User: The target is the TilS substrate binding domain protein from Mycobacterium.

Target sequence: MREDTDLIDTIAARALTAAAAGSGLDTAALTALPGPVRRRVIRRWLLAGGATGLTDKQIRGVDALVTDWHGQGGVAVGSASRGQRLFAGRRDCVLSLRLEPVGKPI

Starting binder sequence: GENKMSKKQKKKLKKLAKKLYKKYKKKFPKEIRDRTLSIFENAIDNADDILDVLIFFYFFLGKYLGL

The predicted pose of the binder on its target:
Amino acid sequence: MREDTDLIDTIAARALTAAAAGSGLDTAALTALPGPVRRRVIRRWLLAGGATGLTDKQIRGVDALVTDWHGQGGVAVGSASRGQRLFAGRRDCVLSLRLEPVGKPI
Amino acid sequence: GENKMSKKQKKKLKKLAKKLYKKYKKKFPKEIRDRTLSIFENAIDNADDILDVLIFFYFFLGKYLGL
Repeated sequence: MREDTDLIDTIAARALTAAAAGSGLDTAALTALPGPVRRRVIRRWLLAGGATGLTDKQIRGVDALVTDWHGQGGVAVGSASRGQRLFAGRRDCVLSLRLEPVGKPI
Repeated sequence: GENKMSKKQKKKLKKLAKKLYKKYKKKFPKEIRDRTLSIFENAIDNADDILDVLIFFYFFLGKYLGL
């Protein structure tokens, strides 16, 4: 399975480039990807944006903004930037990522 | 990479993408139909080489057109 994982990572890196919409990701392009590839693209995108400590639950939460969109809120993830967290959300058909101060009320 | 696309090659690919879009417009889901051409053009513009374009179109056309 490690060789299959390396292949999926390679395809995901290529798909990330193609799905880019500014600093975000186009959800129609992401929906076209098989689930394992799509989640790897999302993971790469979050890591490139400075995310740390990513869990499967967080990645699947972001994936739901693509595949099961109902206007729900986004997903908070850890950040490499001290005192801040990242927030992965969706606006229209684009995933976005923004930094927020830690402890900001809902 | 060693197969980096030129501006001229990207323009040629965009013309082909526009022909594809016009031919199959009604087969794309309504929710993405009006954005599909811009999605094609953005994927071509963001591509570093032809492989990026082929991977995009392989998945996108497979998903939405069944090709």

Model: All structures and binding outcomes here are computational estimates, and none has been measured.

User: If the binder takes Arg35Tyr, Asn42Tyr and Asp49Trp together, are they worth keeping?

Model: No, predicted binding declines. These mutations put aromatic rings at two polar positions in helix 2 and one in a loop. Neither this variant nor the starting design settles reliably on the target, so contacts cannot explain the decline. The starting sequence stays.

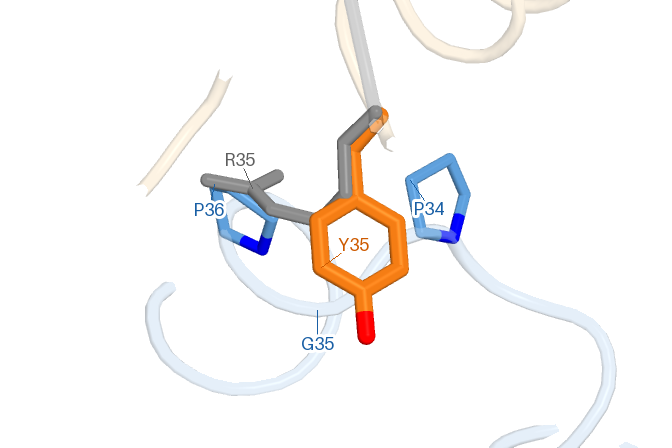
Arg35Tyr near target Pro34, Gly35 and Pro36, with the old binder overlaid on the new pose, the old side chain gray, the new one orange and target residues blue. These views use one predicted model apiece and draw its polar contacts as dashes; the text counts only contacts that most of the models share.

User: Does Ile55Leu strengthen binding?

Model: Yes, predicted binding is far stronger. The binder now has a well-defined placement, with Leu55 in helix 3 resting against target Arg14. Leucine branches farther from the backbone than isoleucine and favors helices more, which may help seat this helix. This becomes the best design so far.

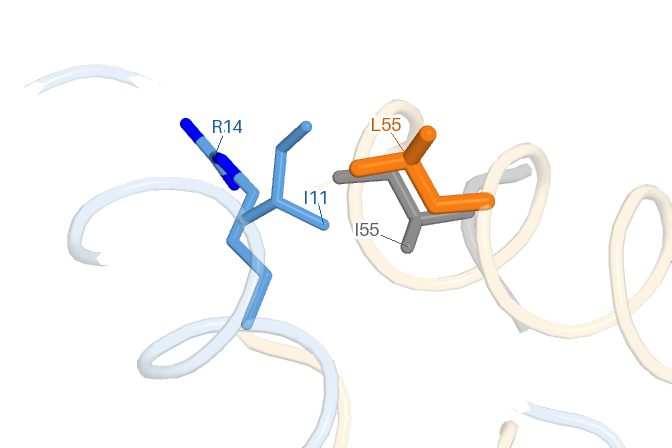
Ile55Leu with target Ile11 and Arg14.

User: Would adding Phe60Leu make it bind less well than the best design so far?

Model: Yes, much less well in the prediction. Binder Phe60, in helix 3, covers target Ala28, Ala29 and Ala32, while the leucine variant has no dependable placement. Alanines make a shallow nonpolar surface that a broad ring probably covers better.

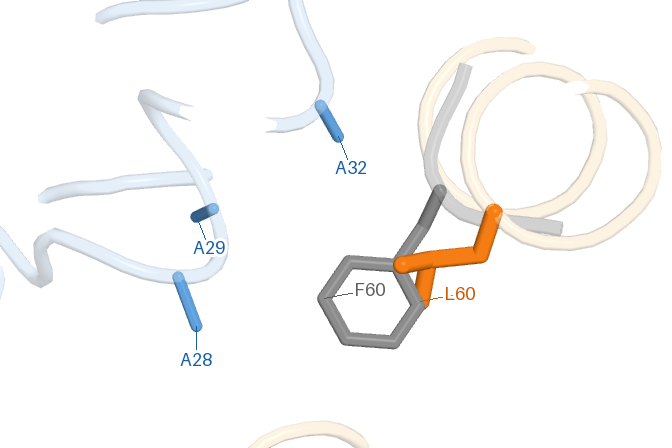
Phe60Leu with target Ala28, Ala29 and Ala32.

User: Weaker or stronger: the binder with Phe60Tyr?

Model: Much weaker, as modelled. Tyrosine retains the ring, but of the three target alanines it touches only Ala29. The added hydroxyl may shift how the ring sits in this version of the binder. Phe60 stays.

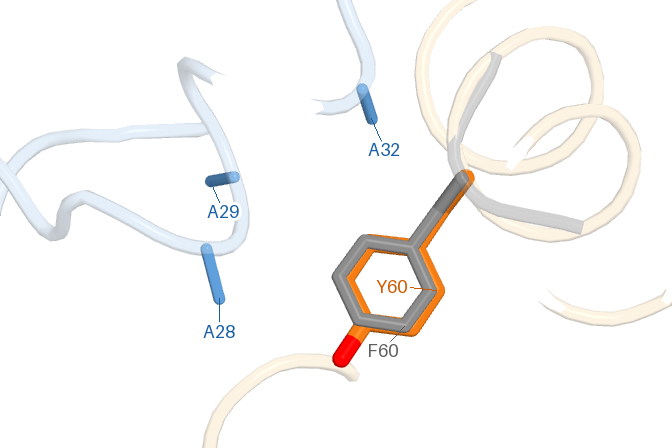
Phe60Tyr with target Ala28, Ala29 and Ala32.

User: Is binding gained or reduced with Arg35Glu?

Model: Predicted binding is sharply reduced. Binder Arg35, in helix 2, forms a salt bridge with target Asp26 and leans on Cys93, both in loops. With glutamate the binding mode becomes uncertain, plausibly because a negative charge now faces the aspartate. Arg35 stays.

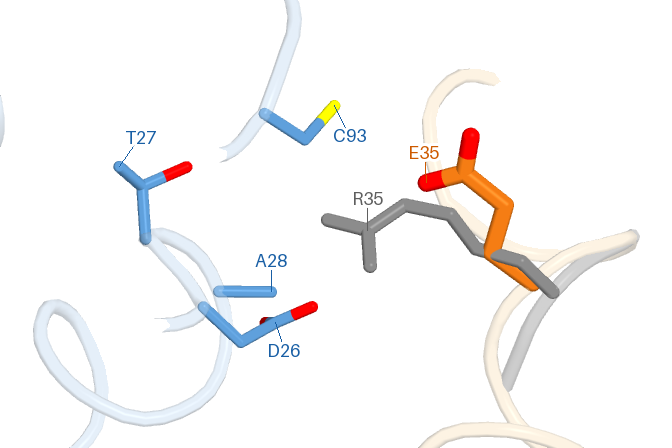
Arg35Glu with target Asp26, Thr27, Ala28 and Cys93.

User: Would Phe59Met be worth adopting?

Model: No, computed binding falls steeply. Binder Phe59, in helix 3, fits against a nonpolar cluster of target Ile11, Ala32, Leu33 and Pro34. Methionine is also hydrophobic, yet the variant docks unreliably. A slim, flexible chain probably cannot fill the space as the ring does.

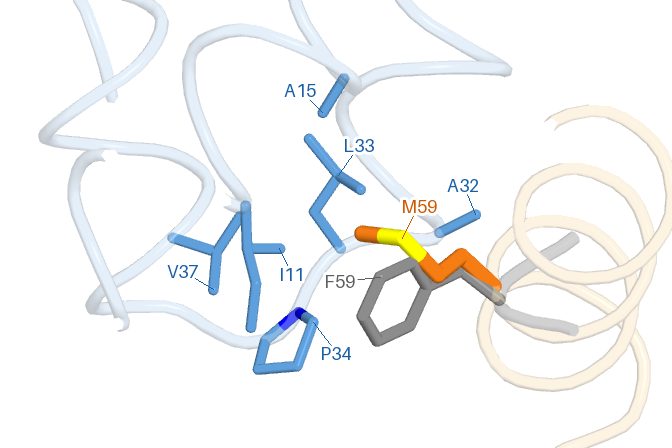
Phe59Met with target Ile11, Ala32, Leu33 and Pro34.

User: Do Leu55Met, Phe59Leu and Tyr64Phe together strengthen binding?

Model: No, binding is expected to be far weaker. All three sit in helix 3, where Leu55 meets target Arg14, Phe59 occupies the nonpolar cluster, and Tyr64 both touches target Ala28 and hydrogen bonds to its backbone. The variant lacks that hydroxyl and has no clear placement, but no single mutation can be blamed.

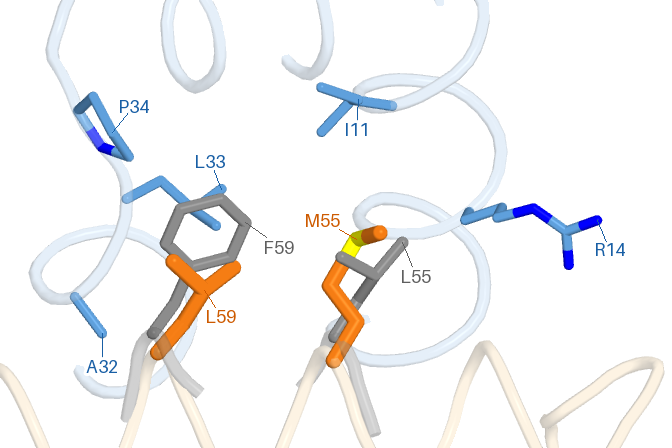
Phe59Leu and Leu55Met with target Ile11, Arg14, Ala32, Leu33 and Pro34.

User: Would a variant with Arg35Thr, Asp49Lys and Phe60Ile bind less well?

Model: Yes, far less well by prediction. It gives up Arg35's salt bridge to target Asp26, the one from binder loop residue Asp49 to target Arg14, and the ring over the target's alanines. Lys49 may also repel Arg14. No convincing complex emerges, and any of these changes could contribute.

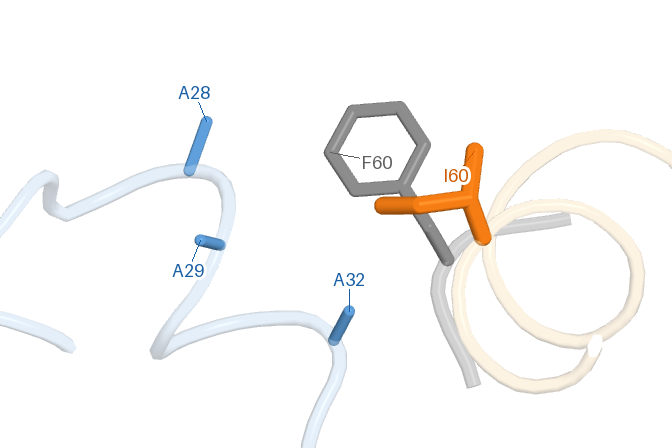
Phe60Ile with target Ala28, Ala29 and Ala32.

User: Weaker or stronger with Asn42Arg?

Model: Stronger, in the prediction. Binder Asn42, in helix 2, hydrogen bonds to the backbone of target Ala20. Arginine preserves that bond, lies against Ala21 and reaches Asp26 to form a salt bridge. Its length and charge seem to suit this target loop, outweighing a lost contact between binder Phe60 and target Ala32. Arg42 joins Leu55 in the best design so far.

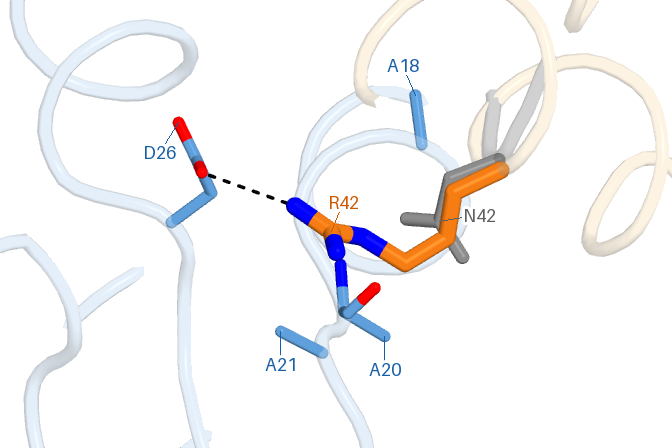
Asn42Arg with target Ala18, Ala20, Ala21 and Asp26.

User: Is binding gained or reduced with Phe56Leu?

Model: Greatly reduced, as computed. Binder Phe56, in helix 3, presses on target Ala18, and with leucine the binder's position is unresolved. The smaller side chain may leave a gap over that alanine. Phe56 stays.

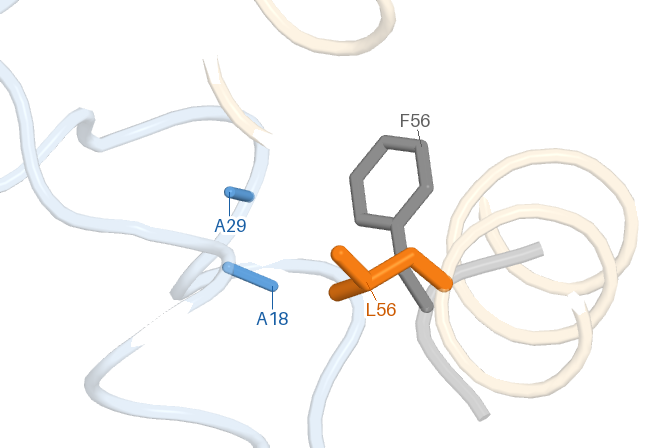
Phe56Leu with target Ala18 and Ala29.

User: If Phe59Gln were adopted, would it be worth keeping?

Model: No, predicted binding drops heavily. Glutamine brings a polar amide to the spot beside target Ile11, Ala32, Leu33 and Pro34, and the complex becomes ill-defined. Since methionine also fares badly, the ring's shape likely matters along with its hydrophobicity.

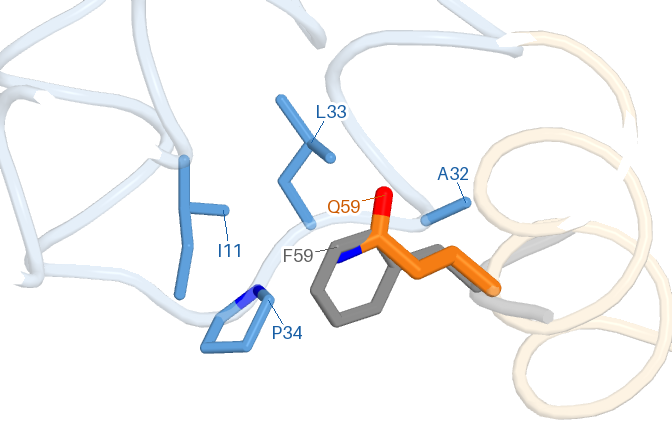
Phe59Gln with target Ile11, Ala32, Leu33 and Pro34.

User: Does Ala43Val strengthen binding?

Model: No, modelled binding gets much weaker. Binder Ala43, in helix 2, sits against target Ala18, whereas the valine variant finds no reliable fit. Two facing alanines suggest a close approach with little room for extra methyl groups.

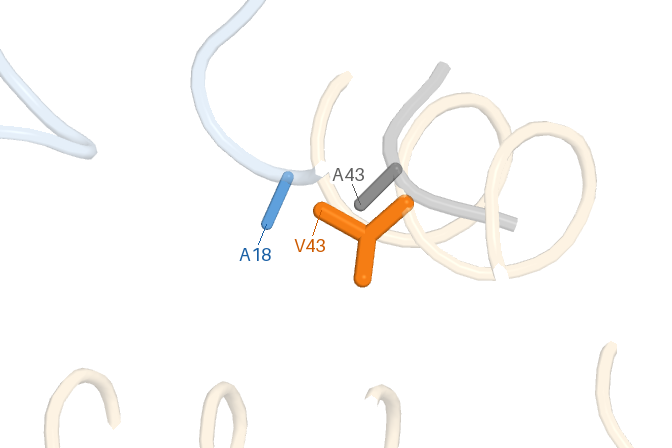
Ala43Val with target Ala18.

User: Would Ala43Trp bind less well than the best design so far?

Model: Yes, it is predicted to bind far less well. Replacing the methyl that meets target Ala18 with a bulky indole again leaves the docking uncertain. Together with valine, this points to a size limit. Ala43 stays.

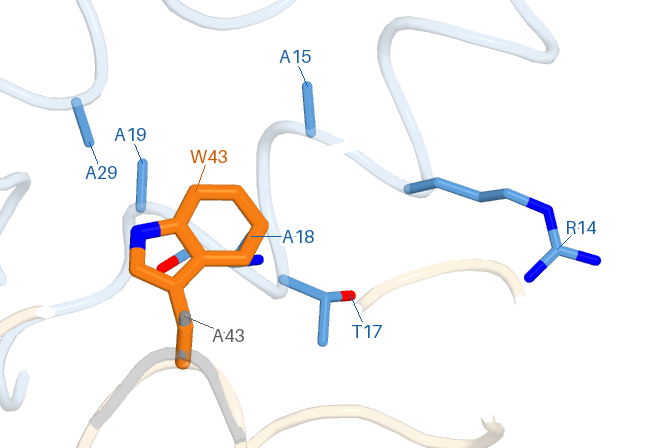
Ala43Trp with target Arg14, Ala15, Thr17 and Ala18.

User: Weaker or stronger with Arg35Gln, Asp49Lys and Lys63Gln?

Model: Far weaker, by prediction. The mutations remove salt bridges to target Asp26 and Arg14, and replace the helix 3 lysine that lies along target Ala32. The binder has no settled orientation. Lost charge pairing is a plausible cause, though this step cannot separate the three effects.

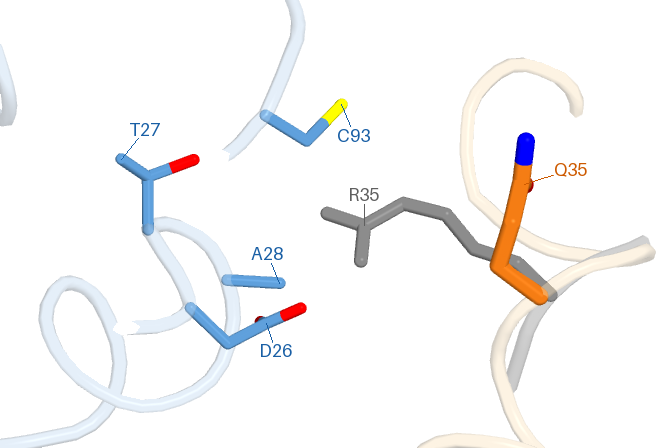
Arg35Gln with target Asp26, Thr27, Ala28 and Cys93.

User: Is binding gained or reduced with Leu51Asp?

Model: Expected binding is greatly reduced. Binder Leu51, in helix 3, rests on target Arg14. Aspartate could in principle pair with that arginine, but no trustworthy complex results. Another negative charge beside binder Asp48, Asp49 and Asp52 may unsettle the start of the helix. Leu51 stays.

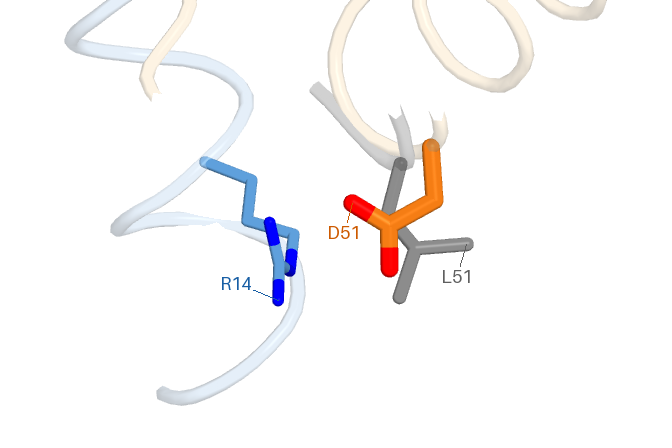
Leu51Asp with target Arg14.

User: Would Ile39Tyr be worth adopting?

Model: No, predicted binding declines sharply. Binder Ile39, in helix 2, touches target Asp26, and with tyrosine the placement is doubtful. The larger ring may crowd the spot where binder Arg35 and Arg42 converge on that aspartate.

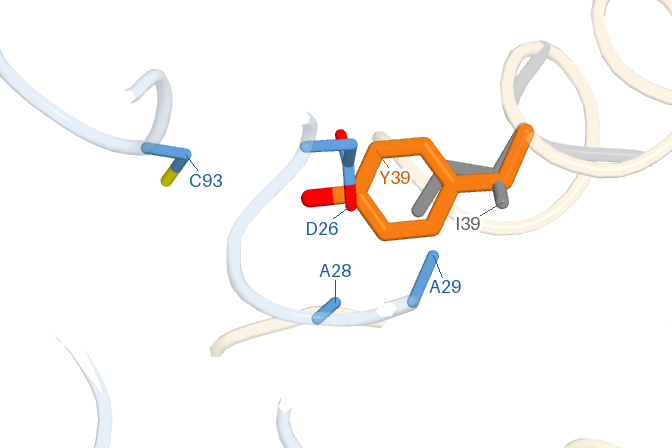
Ile39Tyr with target Asp26, Ala28, Ala29 and Cys93.

User: Do Arg35Met, Ala43Phe and Phe59Met together strengthen binding?

Model: No, computed binding is much weaker. The binder loses a charge facing target Asp26, gains bulk against Ala18 and gives up the ring at the nonpolar cluster, leaving no defined binding mode. Phe59Met is already damaging alone, and the others do not rescue it.

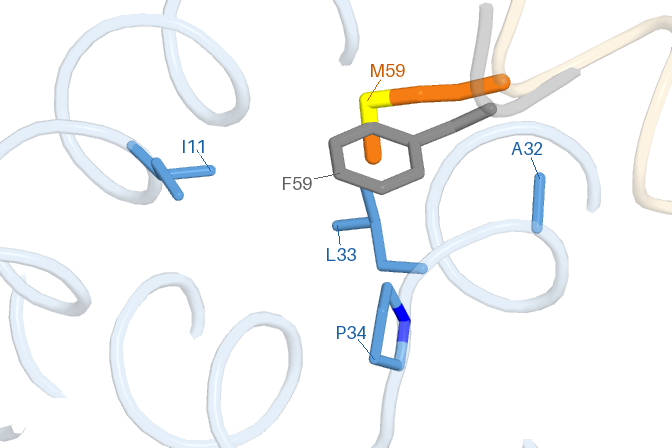
Phe59Met with target Ile11, Ala32, Leu33 and Pro34.

User: Would a variant with Asp48Glu, Leu51Tyr and Phe60Tyr bind less well than the best design so far?

Model: No, it is predicted to bind better, and all three are kept. Binder loop position 48 makes no consistent target contact with either residue. Tyr51 only grazes target Arg14, on which Leu51 rests, and Tyr60 covers target Ala28 and Ala29 just as Phe60 does. Elsewhere, binder Ile32 gains a contact with target Ala28. These contacts do not clearly explain the gain, and no single mutation earns the credit. Phe60Tyr is strongly unfavorable alone in the earlier design, so its effect appears to depend on the surrounding sequence.

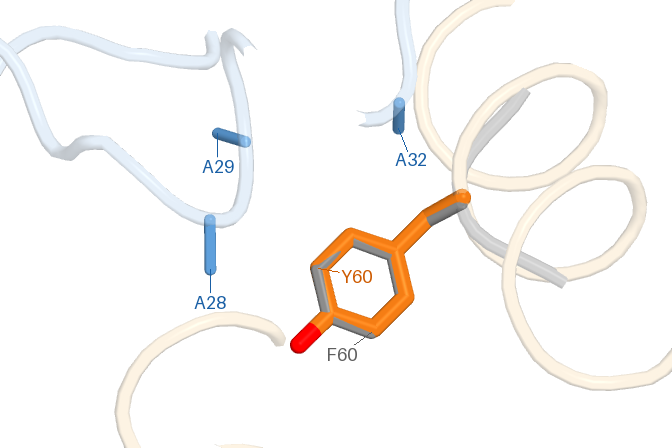
Phe60Tyr with target Ala28, Ala29 and Ala32.

User: Which design is best overall?

Model: This last one, carrying Asn42Arg, Asp48Glu, Leu51Tyr, Ile55Leu and Phe60Tyr. It has a well-defined modelled interface and is predicted to bind far better than the start.

Final sequence: GENKMSKKQKKKLKKLAKKLYKKYKKKFPKEIRDRTLSIFERAIDNAEDIYDVLLFFYFYLGKYLGL

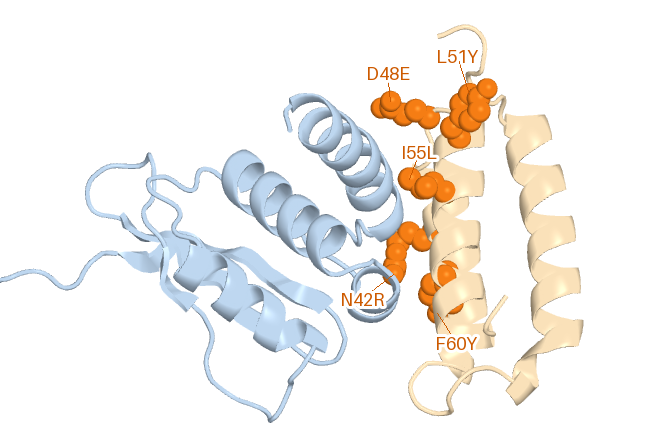
The whole final complex, with the target pale blue, the binder pale orange and the side chains that differ from the start as orange spheres.

User: What does this target want from a binder?

Model: The predictions favor closely fitted nonpolar side chains, supported by complementary charges. On binder helix 3, they favor Leu55 against target Ile11 and Arg14, Phe56 over Ala18, and Phe59 in the cluster of Ile11, Ala32, Leu33 and Pro34. Position 60 suits an aromatic ring over target Ala28 and Ala29, with tyrosine favored only alongside the other late mutations. Binder Ile32, Lys63 and Tyr64 extend the coverage of target Ala28 and Ala32.

On helix 2, the predictions favor arginines at 35 and 42 pairing with target Asp26, a compact Ile39 between them, and a small Ala43 facing target Ala18. Binder Arg42 and Asn46 supply hydrogen bonds to the target backbone around Thr17 and Ala20, while binder Asp49 and Asp52 pair with target Arg14, though Asn46, Asp49 and Asp52 are not tested individually.

In the binder, the predictions argue against isoleucine at 55, replacing the rings at 56, 59 or 60 with nonaromatic side chains, adding bulk at 39 or 43, and placing a negative charge at 35 or 51.